User: The target is a phosphoesterase from Megamonas.

Target sequence: MKIGIMSDSHHDLSAIDDAICLADDVDCWLHAGDSIDDAGYLADVSKKPVYAVPGNIDWFSTKPKEILVEIAGKKIFLTHGHKYNVKWTTKYLYEQASKLGADIIVYGHSHVGNEEHVNDKIIINPGSVSEPRDGLDPSFMIIDINNEKINLQRIFLK

Starting binder: SRLEERREEFQKRLAEARIRAFRFVKRNFPGEELSDEELDAIAERFFAPVREEIENEEELRLFRDRLERWRRLVRSYQ

The two are predicted to dock like this:
């Protein structure tokens, strides 16, 4: 099972297209917000299931601000993260996701890629597919879940 | 508006052509460095139907931009 993960695309449709091209073998996508309209575009163009949450720029969205989905036997908590102060710490995000029994925790907002391994949980931020703030190229991630093994790869757009 | 809907539809069709063209390269020429002539032939095959639908200068500029971006992505992938 391959899952594409992107965030903070900020209406950069060509960056979304690039990600779809590079990861055309994923089974589904997660979009961690900014913006929910971009997740709709991703679904329409990729023809894949997309799980998405609104970000801080999605002022009028009525969609749940965070969701817990089960894929390939893993519980994935998806949030934009802006309510958890993720630019400074992942502590509050980890605490909330742990209460919900998440195995994998996906957030965005900071535009900074991140991979943390804490107490058998994985906390990830794919970075911004459009406007990175970590001094690297735009990026997204792929999670590959096989026989309880999780492999994570950050893919950069050049 | 009707203009916004037209623009969005054209963008999606152009994106779909781009994705199909890139998939074709990945499946048929793995690990191969393609010449400009070979890329032009592939581009013609997949982008021509969208090119024939162009109705204005905005669509033409978008078409040219996405085609060039596709070429760059193929070069980067190889």
């Amino acid at each position: 099972m391959k899952i594409g993960i992107m965030s903070d695309s900020h209406h950069d449709l060509s960056a979304i297209d690039d990600a779809i091209c590079l990861a055309d073998d994923v089974d589904c996508w997660l979009h961690a917000g900014d913006s929910i309209d971009d997740a709709g575009y991703l679904a329409d163009v990729s023809k894949k299931p997309v799980y998405a949450v609104p970000g801080n720029i999605d002022w009028f969205s009525t969609k749940p601000k965070e969701i817990l989905v089960e894929i390939a036997g893993k519980k994935i908590f998806l949030t934009h993260g802006h309510k958890y102060n993720v630019k400074w710490t992942t502590k509050y995000l980890y605490e909330q996701a742990s209460k919900l029994g998440a195995d994998i925790i996906v957030y965005g907002h900071s535009h900074v890629g991140n991979e943390e391994h804490v107490n058998d949980k994985i906390i990830i931020n794919p970075g911004s597919v459009s406007e990175p703030r970590d001094g690297l190229d735009p990026s997204f991630m792929i999670i590959d879940i096989n026989n309880e093994k999780i492999n994570l790869q950050r893919i950069f757009l050049k | 508006s009707r203009l916004e809907e037209r623009r969005e539809e054209f963008q999606k069709r152009l994106a779909e052509a781009r994705i199909r063209a890139f998939r074709f390269v990945k499946r048929n020429f793995p690990g191969e460095e393609l010449s400009d002539e070979e890329l032009d032939a592939i581009a013609e095959r997949f982008f021509a139907p969208v090119r024939e639908e162009i109705e204005n200068e905005e669509e033409l500029r978008l078409f040219r931009d996405r085609l060039e971006r596709w070429r760059r992505l193929v070069r980067s992938y190889q």

Model: All structures and binding effects here are inferred by computation rather than observed.

User: The binder's Arg18 forms salt bridges with target Asp17 and Asp18, while its Arg69 contacts target Ser14 and Asp18. How does predicted affinity respond to p.Arg18Phe with p.Arg69Tyr?

Model: It falls sharply, and no reliable complex emerges. Bulky, uncharged rings may suit this acidic patch poorly, though neither mutation is tested alone.

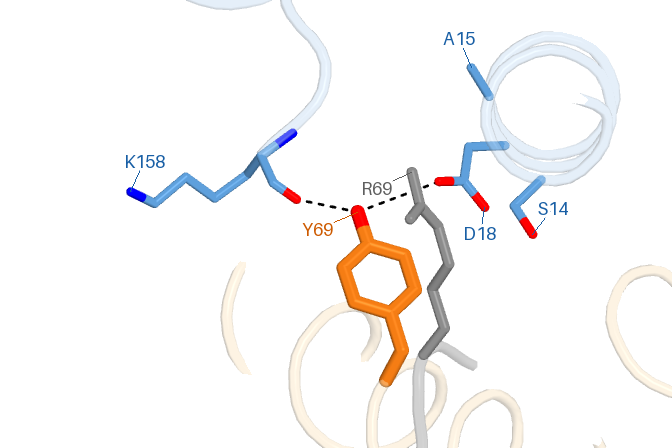
Binder p.Arg69Tyr near target Ser14, Ala15, Asp18 and Lys158, with the old side chain gray, the new orange and target residues blue. Only one of the repeated predictions is pictured each time, with dashes for its possible hydrogen bonds; the text goes by what most predictions agree on, which may be fewer bonds.

User: Leu73, in binder helix 3, rests against target Asp18, Cys21 and Leu22. True or false: p.Leu73Ile changes predicted binding very little.

Model: False; it deteriorates greatly. Ile73 keeps the other contacts but misses Cys21, as binder Ile19 now does too. Branching nearer the backbone probably spoils the fit.

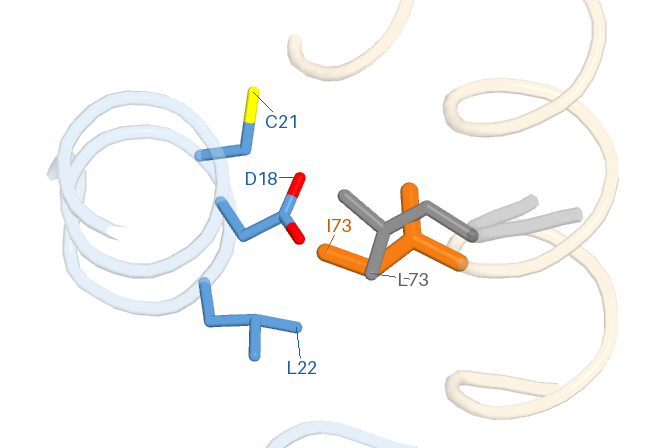
Binder p.Leu73Ile beside target Asp18, Cys21 and Leu22.

User: Ile19, in binder helix 1, sits against target Ile20 and Cys21. Would p.Ile19Val make a stronger or weaker predicted binder?

Model: Neither, so the starting design remains the incumbent. Valine reaches the same residues, suggesting that isoleucine's extra carbon is dispensable.

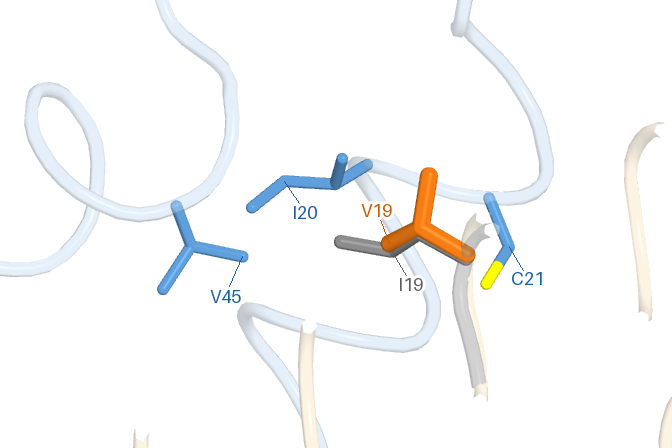
Binder p.Ile19Val with target Ile20, Cys21 and Val45.

User: Binder Phe22, also in helix 1, covers target Cys21 and Leu22. Describe the predicted effect of p.Phe22Met.

Model: Predicted affinity falls. Met22 touches only Cys21, while binder Ile19 loses Cys21 and binder Arg69 loses its hydrogen bond to target Ser14. A flexible chain apparently replaces the broad ring imperfectly.

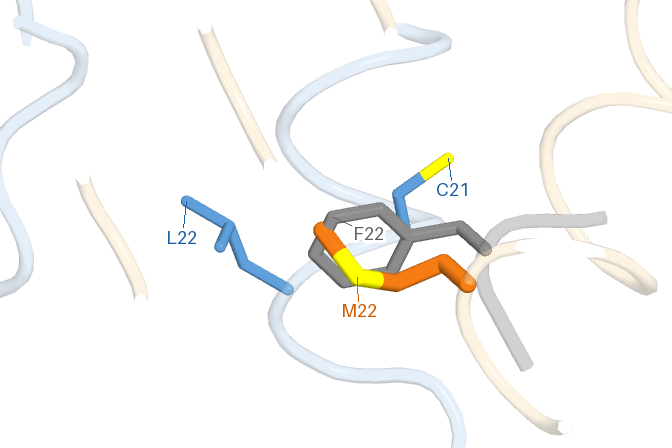
Binder p.Phe22Met near target Cys21 and Leu22.

User: Binder Gln11 grazes target Leu13 and Tyr41, and binder Glu16 pairs with target Lys47. True or false: combining p.Gln11Thr, p.Glu16Thr and p.Phe22Gly leaves modelled binding much the same.

Model: False; it worsens markedly. Thr11 still grazes the same residues, but Thr16 and Gly22 make no lasting contact. Losing the ring and the salt bridge could both matter.

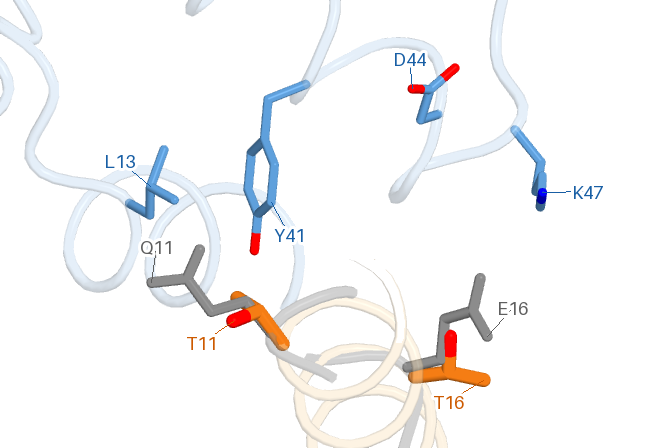
Binder p.Gln11Thr and p.Glu16Thr with target Leu13, Tyr41, Asp44 and Lys47.

User: Would p.Phe22Gln, replacing that ring over target Cys21 and Leu22, strengthen or weaken predicted binding?

Model: Weaken it greatly. Gln22 touches only Cys21. Contacts shift elsewhere: binder Arg66 pairs with target Asp17 in place of binder Arg18, and binder Ile19 loses Cys21. A polar amide seems a poor cover for this hydrophobic spot.

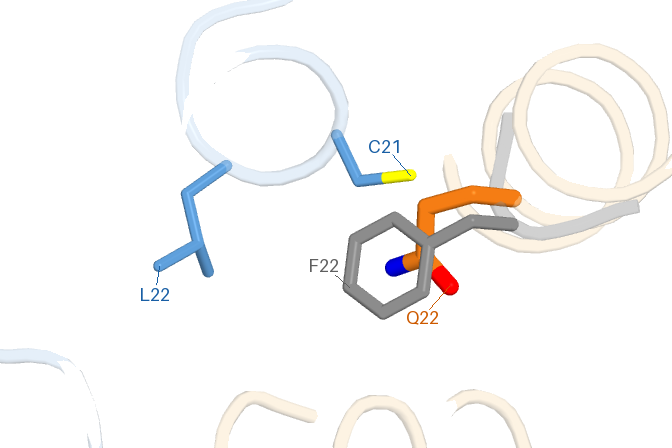
Binder p.Phe22Gln beside target Cys21 and Leu22.

User: Binder Gln11 has only glancing contacts, while Arg69 hydrogen-bonds to target Ser14 and pairs with target Asp18. What do p.Gln11Leu and p.Arg69Met do to predicted affinity?

Model: It holds steady, and the incumbent stays. Leu11 remains peripheral, and Met69 simply leans on Ser14. Arg69's polar contacts therefore look dispensable here.

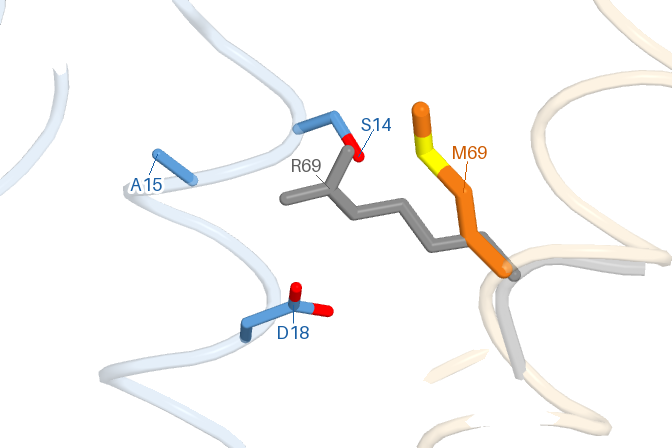
Binder p.Arg69Met near target Ser14, Ala15 and Asp18.

User: Arg66, in binder helix 3, lies against target Ser14. True or false: p.Arg66Glu hardly alters predicted binding.

Model: True, and it is not adopted. Glu66 hydrogen-bonds to Ser14 but sits near the like-charged target Asp17, and contacts with target Asp44 and Val45 lapse elsewhere. Gains and losses may cancel.

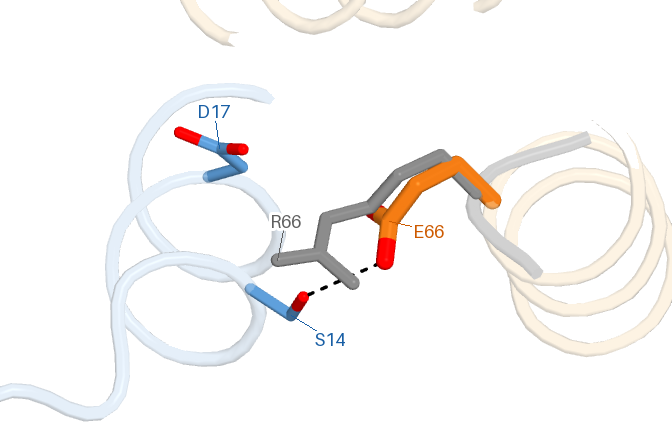
Binder p.Arg66Glu with target Ser14 and Asp17.

User: With p.Phe22Thr at the contact with target Cys21 and Leu22, is the modelled binder stronger or weaker?

Model: Much weaker. Thr22 retains only Cys21. Every replacement tried here loses Leu22, suggesting that spanning both residues takes a large hydrophobic surface.

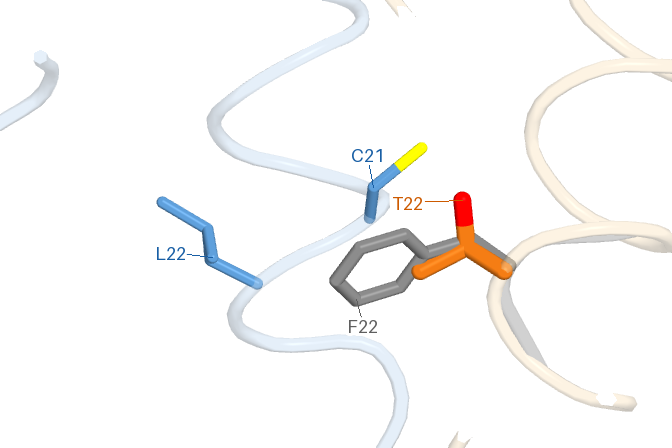
Binder p.Phe22Thr against target Cys21 and Leu22.

User: In binder helix 1, Ala15 touches target Val45, and Arg20 has no stable partner on the target. How do p.Ala15Gly and p.Arg20Ala affect predicted affinity?

Model: It rises, making this mutant the incumbent. Gly15 just brushes target Asp17 and Tyr41, and Ala20 makes no lasting contact. Binder Glu16 now meets Val45, and binder Arg18 gains contacts with Asp17 and the target's Ser14 backbone, though binder Arg69 loses its Ser14 hydrogen bond. The helix may settle differently, but neither mutation can be credited alone.

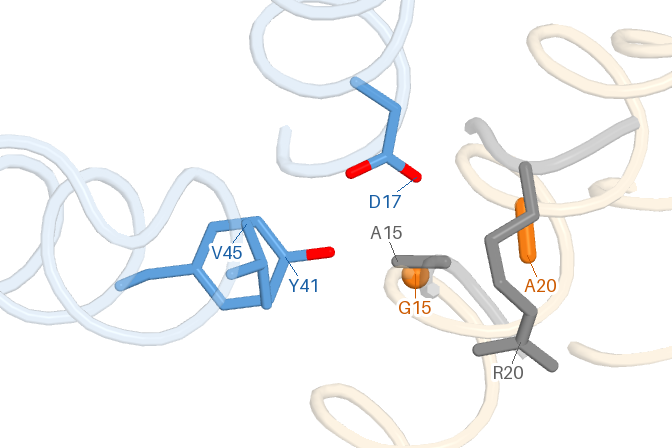
Binder p.Ala15Gly and p.Arg20Ala, with target Asp17, Tyr41 and Val45.

User: In binder helix 3, Arg69 contacts target Ser14 and Asp18, Leu73 contacts target Asp18, Cys21 and Leu22, and Tyr77 skims Leu22. True or false: p.Arg69Met, p.Leu73Val and p.Tyr77Phe together barely shift predicted binding.

Model: False; it deteriorates severely, with no dependable binding arrangement. Met69 is tolerated in an earlier mutant, whereas Ile73 is not, so the similarly branched Val73 is the likeliest, though unproven, cause.

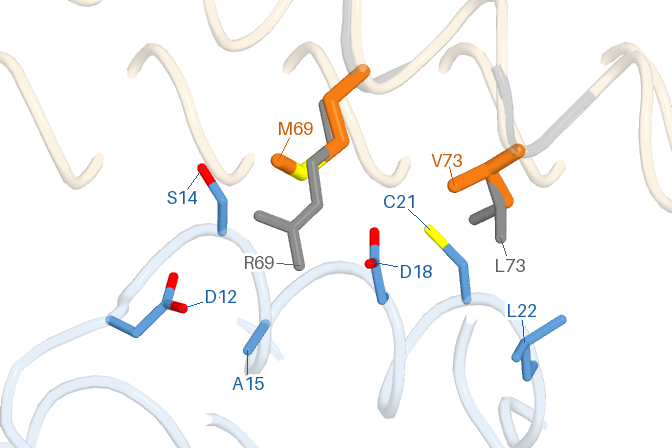
Binder p.Arg69Met and p.Leu73Val, overlaid on the earlier design's pose, with target Asp12, Ser14, Ala15, Asp18, Cys21 and Leu22.

User: Binder Lys12 pairs with target Asp44, and binder Arg66 now contacts target Leu13, Ser14, Asp17 and Tyr41. Do p.Lys12Met and p.Arg66Leu give stronger or weaker predicted binding?

Model: Neither; the incumbent stands. Met12 settles against target Tyr41 and Val45, while Leu66 scarcely reaches Ser14. New hydrophobic packing may offset the lost salt bridges.

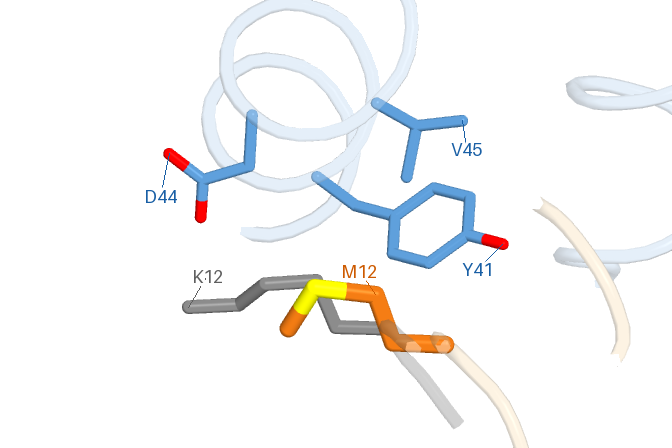
Binder p.Lys12Met near target Tyr41, Asp44 and Val45.

User: Binder Arg18 hydrogen-bonds to the target's Ser14 backbone, lies against its Asp17 and pairs with its Asp18. Describe the predicted effect of p.Arg18Ala.

Model: Predicted affinity rises, and this mutant takes over. Ala18 only grazes target Cys21, while binder Lys26 gains a hydrogen bond to that residue's backbone and binder Arg66 loses one to target Tyr41. The contacts don't readily explain the gain; perhaps a small side chain relieves crowding.

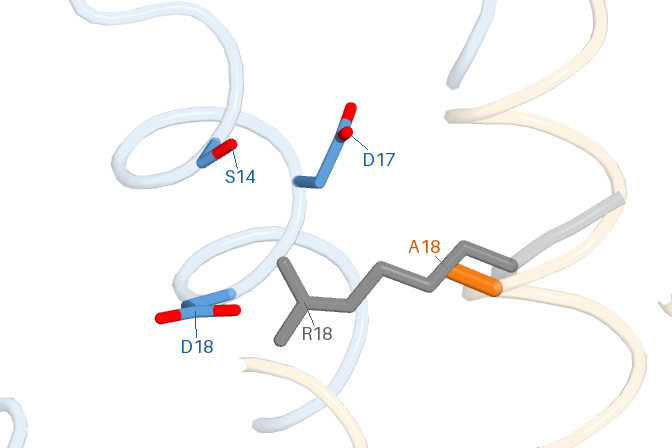
Binder p.Arg18Ala with target Ser14, Asp17 and Asp18.

User: Binder Gln11 now rests on target Leu13. True or false: p.Gln11Arg makes little difference to predicted binding.

Model: False; it improves, and the mutation is kept. Arg11 retains Leu13, hydrogen-bonds to target Ser14 and Tyr41, and forms a salt bridge with target Asp17. Its length and positive charge probably supply contacts that glutamine, threonine and leucine miss.

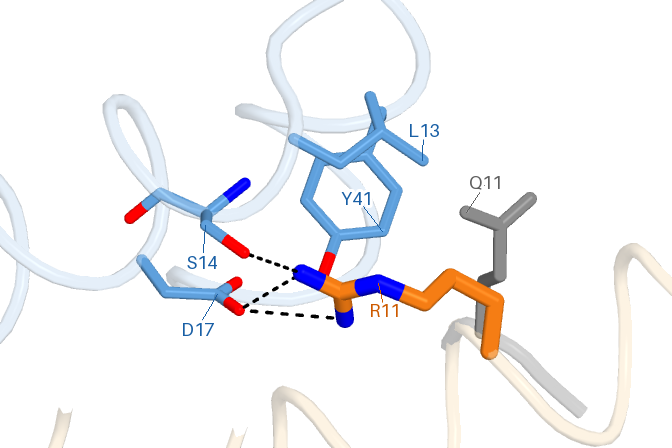
Binder p.Gln11Arg among target Leu13, Ser14, Asp17 and Tyr41.

User: Binder Ile19 now touches target Ile20, Cys21 and Val45. The binder's Glu32, in a loop, and Leu67, in helix 3, have no persistent target contacts. Would p.Ile19Val, p.Glu32Val and p.Leu67Val make a stronger or weaker predicted binder?

Model: Stronger, and all are carried forward. Val19 keeps Ile20 and Cys21 but loses Val45, while the other valines stay off the interface. These contacts leave the gain unexplained, especially as p.Ile19Val alone is neutral in the starting design.

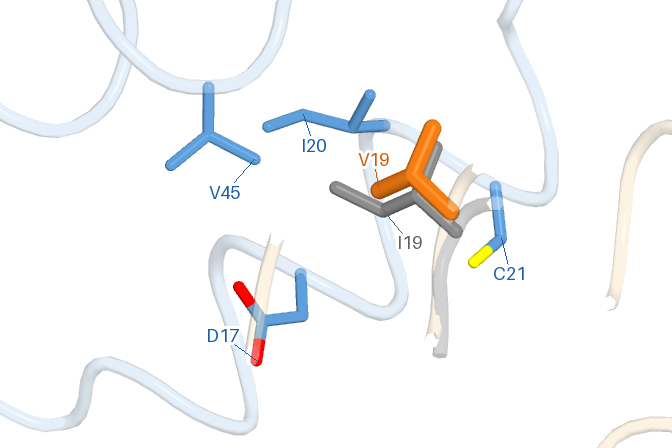
Binder p.Ile19Val near target Asp17, Ile20, Cys21 and Val45.

User: Binder Lys12 lies against target Asp44, binder Arg23 pairs with target Asp24, and binder Arg66 engages target Ser14, Asp17 and Asp18. How does predicted affinity change with p.Lys12His, p.Arg23Phe and p.Arg66Ile?

Model: It drops steeply, and no trustworthy complex is modelled. Removing so much positive charge opposite an acidic surface is a plausible cause. Positions 12 and 66 tolerate other replacements, which points tentatively to Phe23.

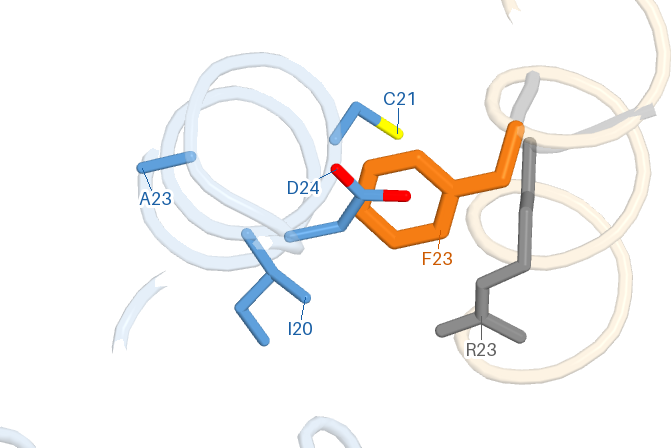
Binder p.Arg23Phe, overlaid on the earlier design's pose, with target Ile20, Cys21, Ala23 and Asp24.

User: Which design is best overall?

Model: The one carrying p.Gln11Arg, p.Ala15Gly, p.Arg18Ala, p.Ile19Val, p.Arg20Ala, p.Glu32Val and p.Leu67Val. It is predicted to bind far better than the starting design, with a confidently modelled interface.

Final binder: SRLEERREEFRKRLGEAAVAAFRFVKRNFPGVELSDEELDAIAERFFAPVREEIENEEELRLFRDRVERWRRLVRSYQ

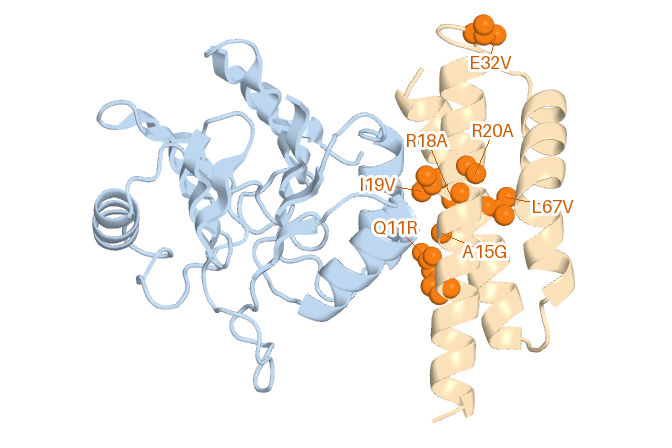
The final complex, with the target pale blue, the binder pale orange and side chains differing from the start as orange spheres.

User: What does this target want from a binder?

Model: The predictions favor a hydrophobic core over target Ile20, Cys21 and Leu22. On the binder, that means phenylalanine at 22, leucine at 73, and valine or isoleucine at 19.

Around the core, they favor charges that complement the target. Binder Arg11, reaching target Asp17, has the clearest support. Binder Arg23 and Lys26 meet target Asp24, and binder Glu16 meets target Lys47, though none is tested alone. Binder Lys12, Arg66 and Arg69 face acidic residues too but accept some substitutions. Small residues suit binder position 18 and possibly 15.

The predictions argue against smaller or polar replacements for binder Phe22, branching near the backbone at 73, aromatic rings at 18 and 69 together, and stripping positive charge from 12, 23 and 66 at once.